The binder covers a surface of the target, a YCII-related domain-containing protein, that is made of β-strands and neighbouring loops. Aromatic side chains lie there among acidic and polar ones, and one strand offers backbone groups for pairing.

Target sequence: MTAVLALIHLHAFPDGTSDFKLVGVFSTQRKAAEAQAATVELPGFRESPSSFWIVPVEVDATRSPLDTGPDQPLGDLHLLFQTLDHPERGELVKILGAFLSEDQAQAALSNHPGIPAGAELEVTPVDLDERTWTEGFVTVK

The starting design is a minibinder of 75 residues: GWARLVFYAASDRQLERAVALIMRLARELGVEVDITISPAGWRRPGAKYKIVVVFKYNRRLRELLEREVRRLLSQ

Folding the sequences together gives this model.
């Protein structure tokens, strides 16, 4: 039932491919918008301000019926990613889900029914409501 | 067509040397390149920087960059 908001940026290259950046995962639309506004001031991002996307990600809140789950705040999220280095489309990244425990995320990884040829699955911890890009990027010629 | 190469540098020194080499080879061949430099991010724990080089296809430059920049970054 609970969903979080992934703020991503897709930087386009001249060859039509994109570079995926996860700016952060946020508990509310307001926090995602504030993070976007702060990030767009950074180098690279300010030259491509229309390339941000906010994507809802369902949080799997399945956990012990012993109510030990309330002791783990949403700030301890684990994202399951599908990544593919596609020869024509570049780096393709898909956020498959968010989990309150690493064990649940790893179980989802192990039991995932199938992925495109050449793709990989991985689990990465993220801190809710924290921006991950504070330095920007630069293109030189 | 276009060419796109991706490199990862482990340090500020490697980044500076790699970028300088890319620019020199591109200049010597008269090819304009776009070099995008960002933190390596969450996928490459041993790297500090991600370097993406994009240019209109030129086989000589692509071959030189693949060989020489990879060699430099493997140090």
């Amino acid at each position: 039932m609970t969903a979080v908001l992934a703020l991503i940026h897709l930087h386009a290259f001249p060859d039509g491919t994109s570079d995926f950046k996860l700016v952060g995962v946020f508990s509310t639309q307001r926090k995602a918008a504030e993070a976007q506004a702060a990030t767009v001031e950074l180098p690279g991002f300010r030259e491509s301000p229309s390339s941000f996307w906010i994507v809802p990600v369902e949080v799997d809140a399945t956990r012990s019926p012993l109510d030990t789950g309330p002791d783990q705040p949403l700030g301890d999220l684990h994202l399951l990613f599908q990544t593919l280095d596609h020869p024509e489309r570049g780096e393709l990244v898909k956020i498959l889900g968010a989990f309150l425990s690493e064990d649940q995320a790893q179980a989802a990884l192990s039991n995932h029914p199938g992925i495109p040829a050449g793709a990989e699955l991985e689990v990465t911890p993220v801190d809710l409501d924290e921006r991950t890009w504070t330095e920007g990027f630069v293109t030189v010629k | 067509g276009w060419a796109r190469l991706v490199f990862y540098a482990a340090s500020d020194r490697q980044l500076e040397r790699a970028v300088a080499l890319i620019m020199r080879l591109a200049r010597e061949l008269g090819v304009e390149v776009d070099i995008t430099i960002s933190p390596a991010g969450w996928r490459r724990p041993g790297a500090k920087y991600k370097i993406v080089v994009v240019f209109k296809y030129n086989r000589r430059l692509r071959e030189l960059l693949e060989r020489e920049v990879r060699r430099l970054l493997s140090q």

The binder's second strand pairs with target Val138 and Val140 and rests against target Phe13, Trp133 and Phe137. Its first and third strands cover the target stretch from Phe13 to Asp19, while the loop after its second strand reaches target Phe81, Glu91 and Glu122.

Every structure and outcome here comes from a computational prediction, with nothing measured in a laboratory. Each mutant is made from the current lead, the best design so far, and compared with it.

## Mutant 1: Val52Phe and Val54Tyr

With Val52Phe and Val54Tyr, the modelled interface deteriorates sharply. Both valines sit on the binder's third strand against target Phe13, and Val54 also touches target Pro14. Aromatic rings could in principle stack on a phenylalanine, but the model finds no reliable placement for this binder. Crowding is a plausible cause, from either swap or both.

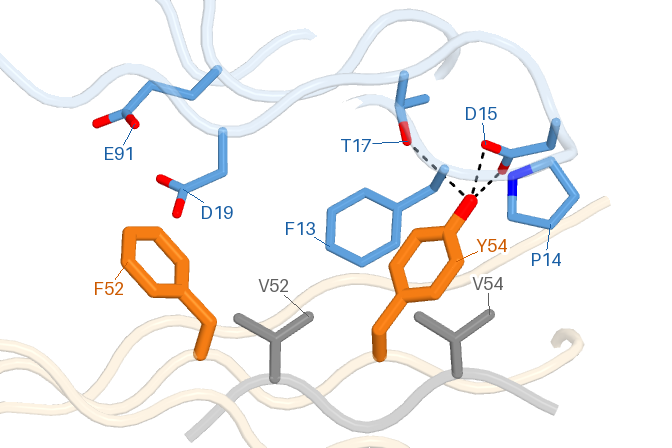
Val52Phe and Val54Tyr near target Phe13, Pro14 and Asp19, with old side chains in gray, new ones in orange and target residues in blue. Here and below, any dashes link polar atoms that lie close in one sampled model; only those that persist from model to model count as bonds in the text.

## Mutant 2: Thr36Asp and Arg43Pro

Combining Thr36Asp with Arg43Pro greatly reduces predicted binding. On the binder's second strand, Thr36 lies against target Phe13 and Phe137 and hydrogen-bonds to target Thr139. In the binder's loop, Arg43 forms salt bridges with target Glu91 and Glu122. The mutant yields no dependable complex to inspect, but a charge beside aromatic rings and a proline incapable of salt bridges could both be costly.

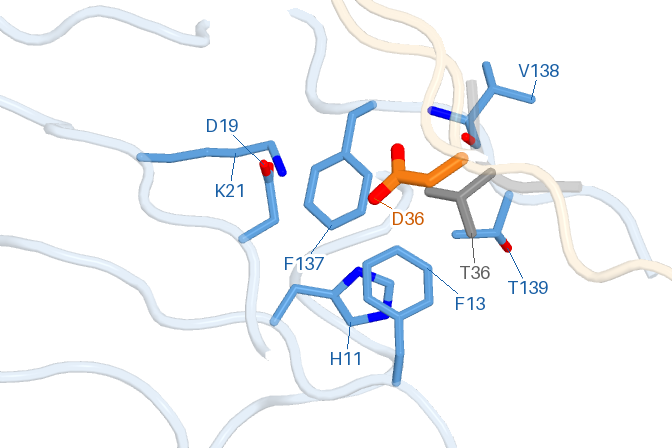
Thr36Asp among target Phe13, Phe137 and Thr139.

## Mutant 3: Val52Ile

Val52Ile alone makes the design far less likely to bind, by the model. The swap adds just one carbon to a side chain resting on target Phe13, yet the binder can no longer be placed with confidence. The contacts do not explain so large an effect. The starting design remains the current lead.

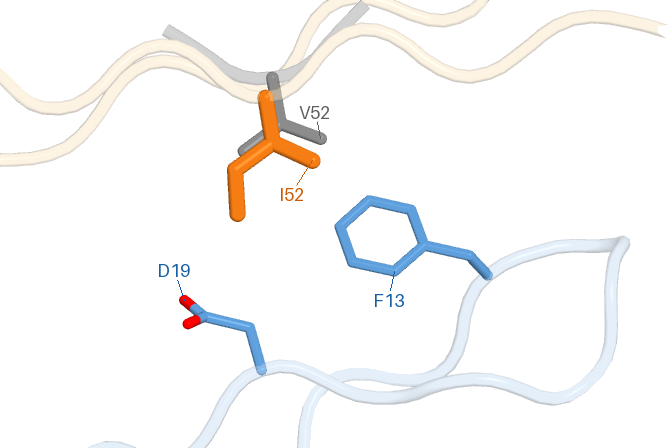
Val52Ile beside target Phe13 and Asp19.

## Mutant 4: Gly41Gln

With Gly41Gln, the modelled interface improves. Gly41, in the binder's loop, has no lasting contact with the target. Glutamine hydrogen-bonds to the backbone of target Leu22 and lies against both that residue and target Trp133, probably giving the loop an extra anchor.

Its neighbours adjust too: binder Trp42 now touches target Leu22, and binder Arg43 trades its salt bridge with target Glu122 for one with Asp85. This mutant becomes the current lead.

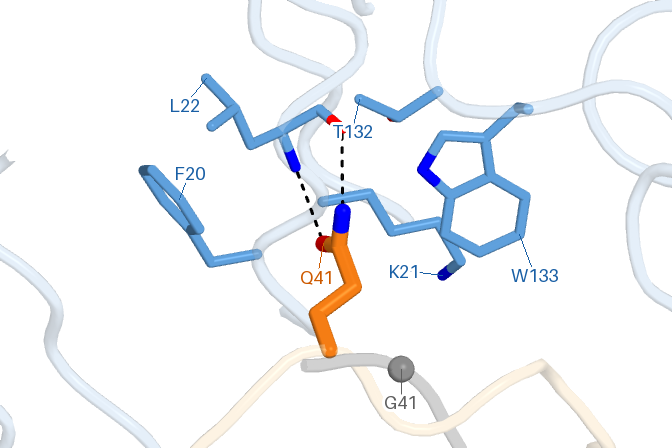
Gly41Gln with target Leu22 and Trp133.

## Mutant 5: Ile35Met and Val52Ile

Ile35Met together with Val52Ile greatly improves predicted binding. On the binder's second strand, Met35 keeps the backbone hydrogen bond to target Val140 and adds nonpolar contact with it, which suits a long, flexible side chain. Binder Ile52 stays on target Phe13 and also reaches Asp19. Elsewhere, binder Asp34 gains contact with target Phe13, while binder Arg4 loses its salt bridge to target Asp15 and binder Thr36 its hydrogen bond to target Thr139.

Val52Ile was very harmful in the starting design, so its effect may depend on Met35, Gln41 or both. Neither new swap can take sole credit, and both are carried forward.

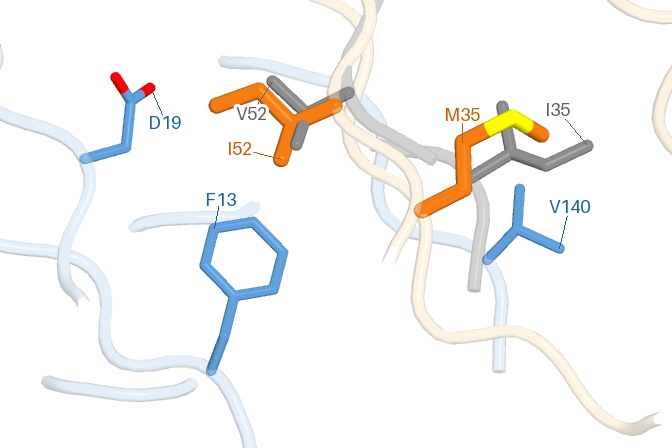
Ile35Met and Val52Ile with target Phe13, Asp19 and Val140.

## Mutant 6: Val54Met

Predicted binding is much reduced by Val54Met. Methionine touches target Phe13 and Asp15, just as valine does in the current lead. The losses lie elsewhere: binder Arg4, Met23 and Asp34 no longer rest against target Thr17, Val140 and Phe13, respectively. The longer side chain may nudge the whole binder out of position.

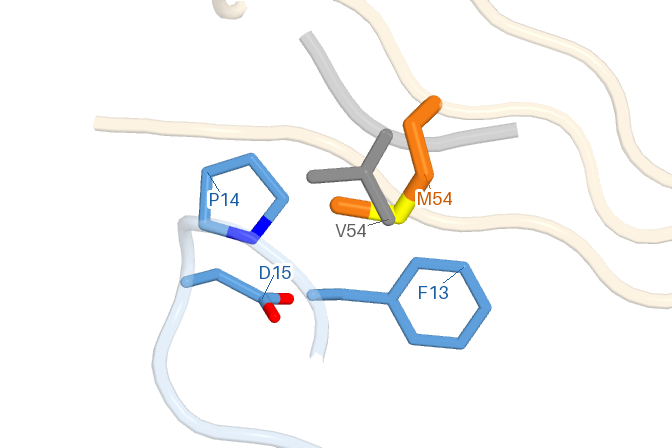
Val54Met next to target Phe13, Pro14 and Asp15.

## Mutant 7: Trp2Val and Val54Tyr

A mutant carrying Trp2Val and Val54Tyr is far less likely to bind, by the model. Trp2, on the binder's first strand, covers target Pro14 and Asp15, and binder Val54 meets target Phe13 and Asp15. No trustworthy arrangement emerges after the swaps. Valine offers much less surface than tryptophan, and tyrosine may overfill position 54, but the two effects cannot be separated.

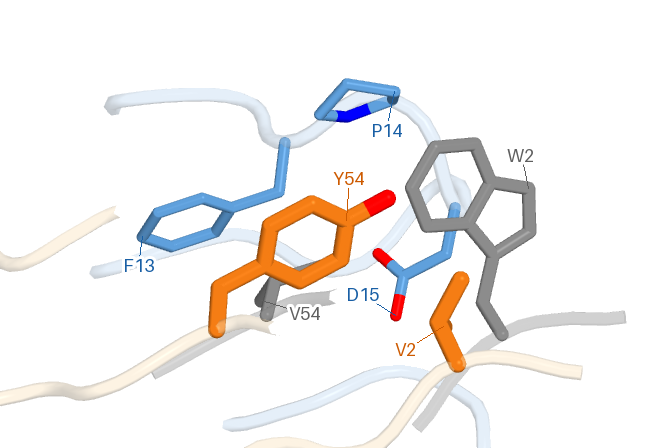
Trp2Val and Val54Tyr around target Phe13, Pro14 and Asp15.

## Mutant 8: Trp2Ser and Ile37Val

The swaps Trp2Ser and Ile37Val make the modelled interface deteriorate severely. Binder Ser2 hydrogen-bonds to target Asp15 but gives up tryptophan's packing against Pro14 and Asp15. On the binder's second strand, Val37 keeps the backbone bond to target Val138 but no longer nestles against it. Binder Arg4 gains a hydrogen bond to the backbone of target Ser18. The new polar bonds apparently do not repay the lost packing.

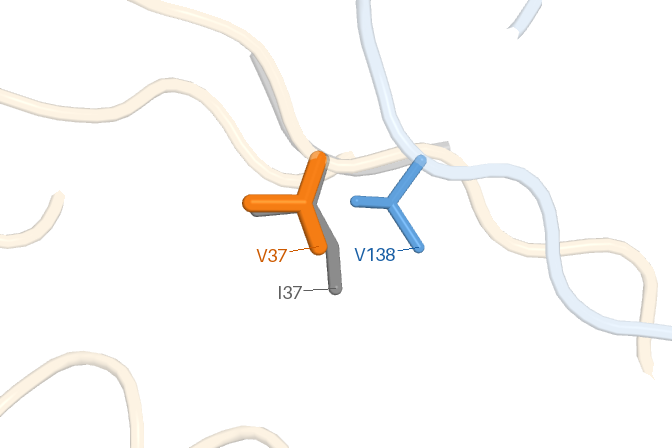
Ile37Val opposite target Val138.

## Mutant 9: Arg4Val and Arg43Lys

After Arg4Val and Arg43Lys, predicted binding is strongly reduced. In the current lead, first-strand Arg4 touches and hydrogen-bonds to target Thr17, while Arg43 bonds through its backbone to target Glu122. The mutant's position is too uncertain to assign contacts. Lysine preserves the charge, whereas valine removes both reach and polarity, so position 4 is the likelier cause, though it is not isolated here.

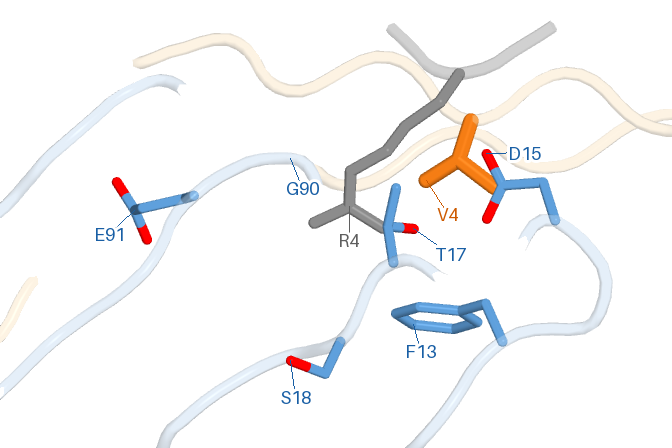
Arg4Val near target Asp15, Thr17 and Gly90.

## Mutant 10: Leu29His and Pro39Trp

Leu29His and Pro39Trp make the design more likely to bind, by the model. Position 29, in the binder's first helix, has no persistent target contact before or after. On the second strand, Trp39 lies against target Trp133 as proline did, and its broad ring may suit that aromatic partner better. Binder Gln41 gains a hydrogen bond to target Trp133, while binder Arg4 loses one to target Thr17. The gain belongs to the pair, and both swaps enter the current lead.

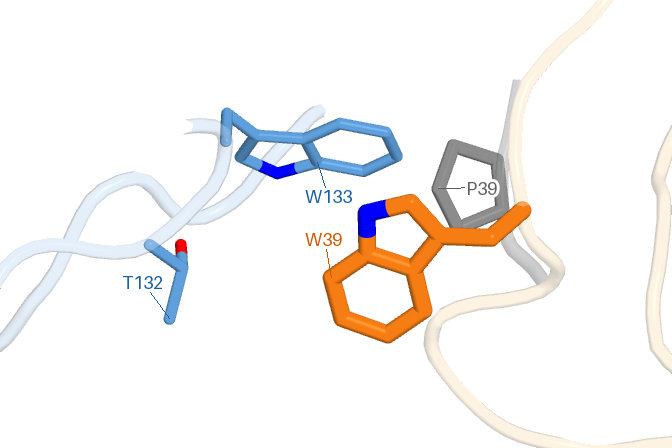
Pro39Trp beside target Thr132 and Trp133.

## Mutant 11: Val54Glu

Val54Glu causes a steep deterioration of the modelled interface. Binder Val54 sits against target Phe13, Pro14 and Asp15, and with glutamate the model settles on no convincing complex. A carboxylate is probably unwelcome beside two nonpolar rings and another acid. Since uncharged methionine also fares badly, length may matter as well.

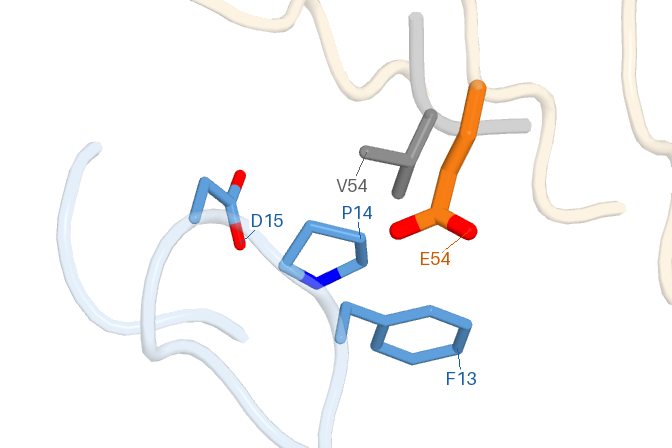
Val54Glu with target Phe13, Pro14 and Asp15.

## Mutant 12: Met23Phe and Thr36Phe

Introducing Met23Phe and Thr36Phe reduces predicted binding by a wide margin. From the binder's first helix, Phe23 touches target Val140 as methionine did. Binder Phe36 keeps target Phe13 but exchanges Phe137 for His11 and Thr139. Meanwhile binder Asp34 leaves target Phe13 and Pro14, and binder Arg4 leaves target Gly90. The added bulk may prop the surfaces apart.

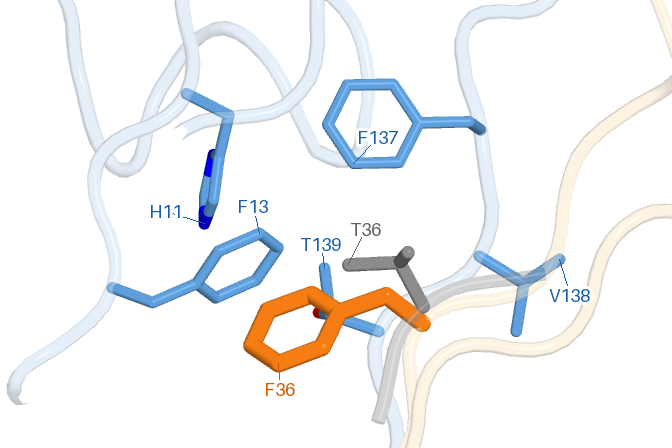
Thr36Phe among target His11, Phe13, Phe137 and Thr139.

## Mutant 13: Arg4Thr

With Arg4Thr, the design is less likely to bind, by the model. Arginine stretches across target Thr17 and Gly90, whereas threonine touches target Phe13 and Thr17 and hydrogen-bonds to Asp15 and Thr17. Binder Ser38 gains target Phe137, but binder Trp2 loses target Asp15, and binder Asp34 loses target Phe13 and Pro14. The new local bonds seem to come at the expense of the wider fit.

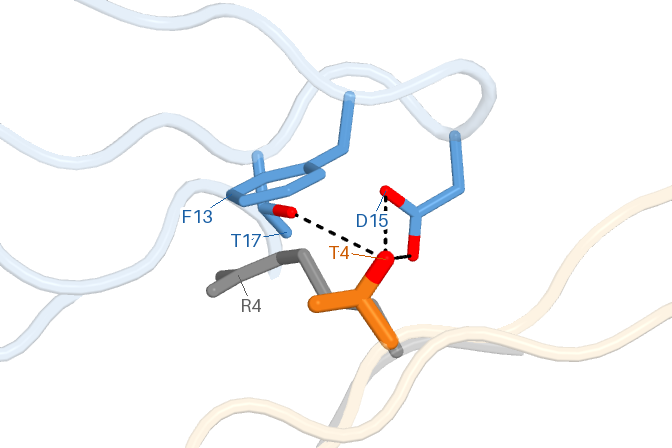
Arg4Thr with target Phe13, Asp15 and Thr17, the old binder superimposed on the new pose.

## Mutant 14: Arg4Lys and Asp34Leu

The modelled interface deteriorates under Arg4Lys and Asp34Leu. Binder Lys4 touches target Phe13 and hydrogen-bonds to Thr17, without arginine's contact with Gly90. On the binder's second strand, Leu34 retains target Pro14 and Lys141 but loses Phe13, and binder Val54 slips off target Pro14 and Asp15. Positive charge alone may be insufficient at position 4, or removing an acid near target Lys141 may be the cost.

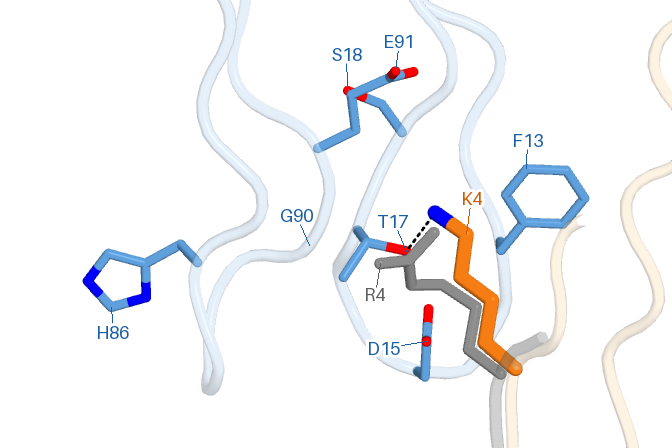
Arg4Lys near target Phe13, Thr17 and Gly90.

## Mutant 15: Ile37Ser and Lys50Tyr

Ile37Ser plus Lys50Tyr leaves predicted binding greatly reduced. Binder Ser37 preserves the backbone bond to target Val138 but loses the packing. On the third strand, Tyr50 touches target Asp19 and hydrogen-bonds to Asp19 and Lys21, in place of lysine's salt bridges to target Asp19 and Glu91. Binder Gln41 also loses some of its hold on target Leu22 and Trp133. Gains elsewhere, including a salt bridge from binder Arg43 to target Asp19, apparently cannot compensate.

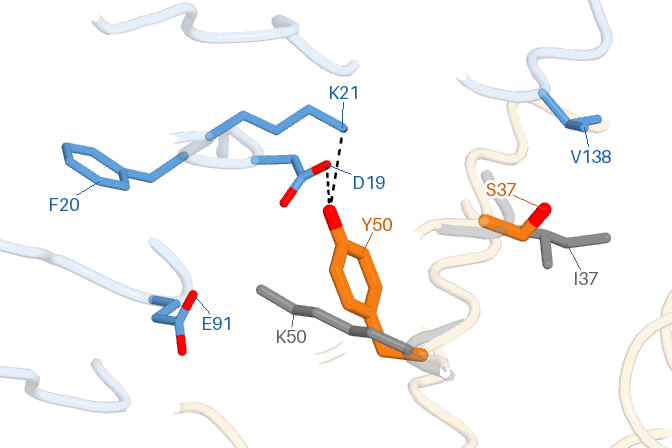
Ile37Ser and Lys50Tyr with target Asp19, Lys21, Glu91 and Val138.

## Mutant 16: Trp2Arg and Thr36Asp

Trp2Arg and Thr36Asp give a design much less likely to bind, by the model. Binder Arg2 still lies along target Pro14 and Asp15. Binder Asp36 stays against target Phe13 and Phe137 and hydrogen-bonds to His11, but brings its negative charge close to target Asp19. Repulsion and the cost of burying a charge would also fit mutant 2, although neither tests Thr36Asp alone.

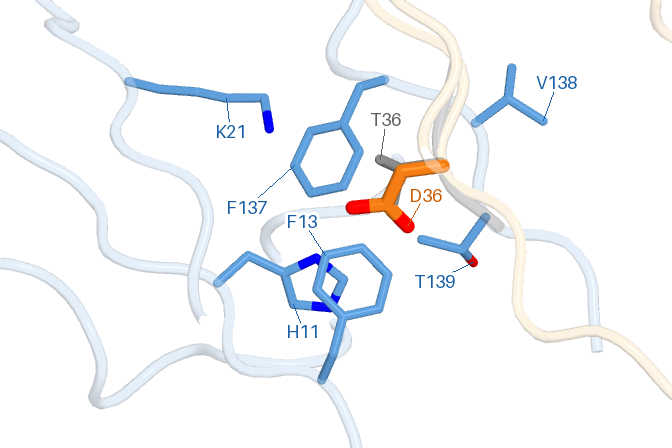
Thr36Asp beside target His11, Phe13 and Phe137.

## Mutant 17: Met35Leu and Trp39Lys

When Met35Leu accompanies Trp39Lys, predicted binding is reduced. Binder Leu35 keeps both the backbone bond and the packing with target Val140, and binder Lys39 still meets target Trp133. Binder Arg4 exchanges its contact with target Gly90 for a hydrogen bond to Thr17. These small differences do not clearly explain the decline.

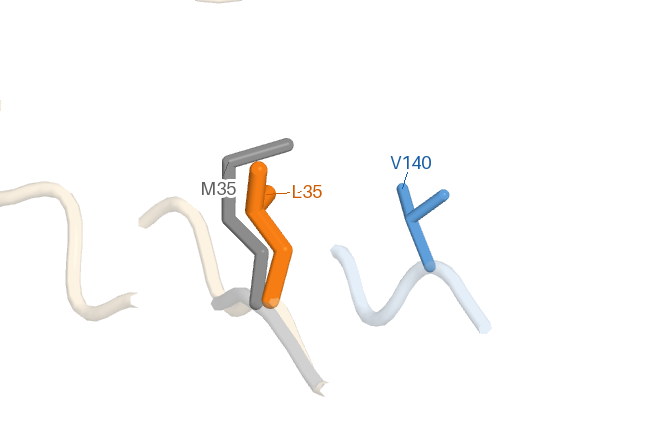
Met35Leu opposite target Val140.

## Mutant 18: Trp2Arg and Val54Tyr

With Trp2Arg and Val54Tyr, the modelled interface deteriorates greatly. This time binder Arg2 makes no sustained target contact. Binder Tyr54 touches target Phe13 and Asp15 and hydrogen-bonds to Thr17, but loses Pro14. Binder Arg4, Met23 and Asp34 shed the same contacts as with Val54Met, again suggesting that a larger residue here displaces the binder.

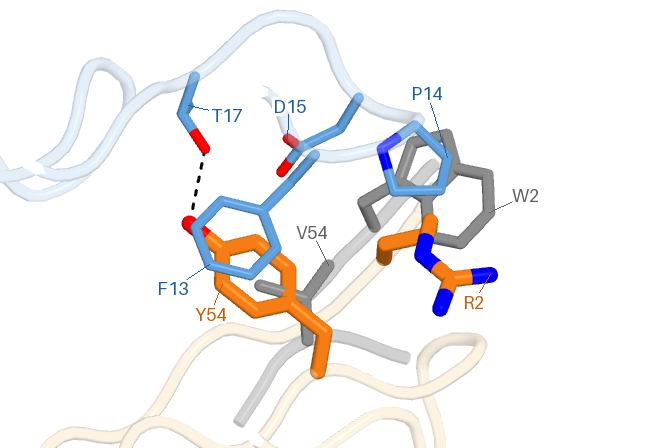
Trp2Arg and Val54Tyr around target Phe13, Pro14, Asp15 and Thr17.

## What the predictions favor

The best design overall is mutant 10, which carries Leu29His, Ile35Met, Pro39Trp, Gly41Gln and Val52Ile. Its interface is modelled with confidence, and its predicted binding is greatly improved over the start.

Final sequence: GWARLVFYAASDRQLERAVALIMRLAREHGVEVDMTISWAQWRRPGAKYKIIVVFKYNRRLRELLEREVRRLLSQ

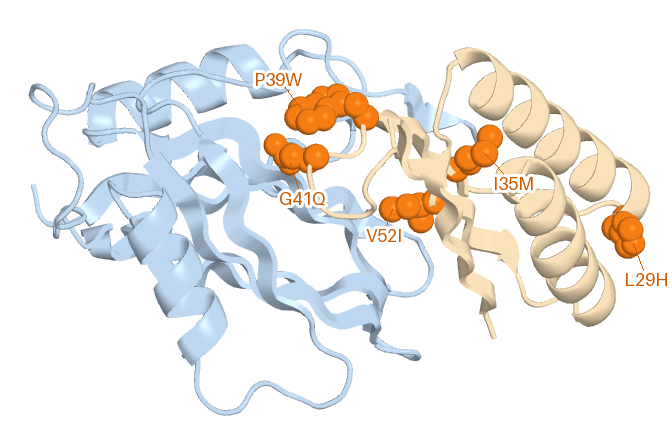
The whole final complex, with the target in pale blue, the binder in pale orange and side chains that differ from the start as orange spheres.

The predictions favor a binder strand that pairs with target Val138 and Val140 and also covers them with nonpolar side chains, here Ile37 and Met35. Binder Trp39 and Gln41 meet target Trp133, and the glutamine, which also bonds to the backbone of target Leu22, is the only swap shown to help on its own.

Around target Phe13, the model prefers compact, uncharged, β-branched side chains: Thr36, Val54 and, in the right company, Ile52. Nearby it favors a broad ring at binder position 2 over target Pro14, arginine at position 4 along target Thr17, and lysine at position 50 between target Asp19 and Glu91. Several of these preferences rest on paired swaps and remain tentative.

The predictions argue against enlarging binder position 54, placing acids or bulky rings at 36 or 54, and shortening the side chains at 2, 4 or 37, even when the replacement offers a new hydrogen bond.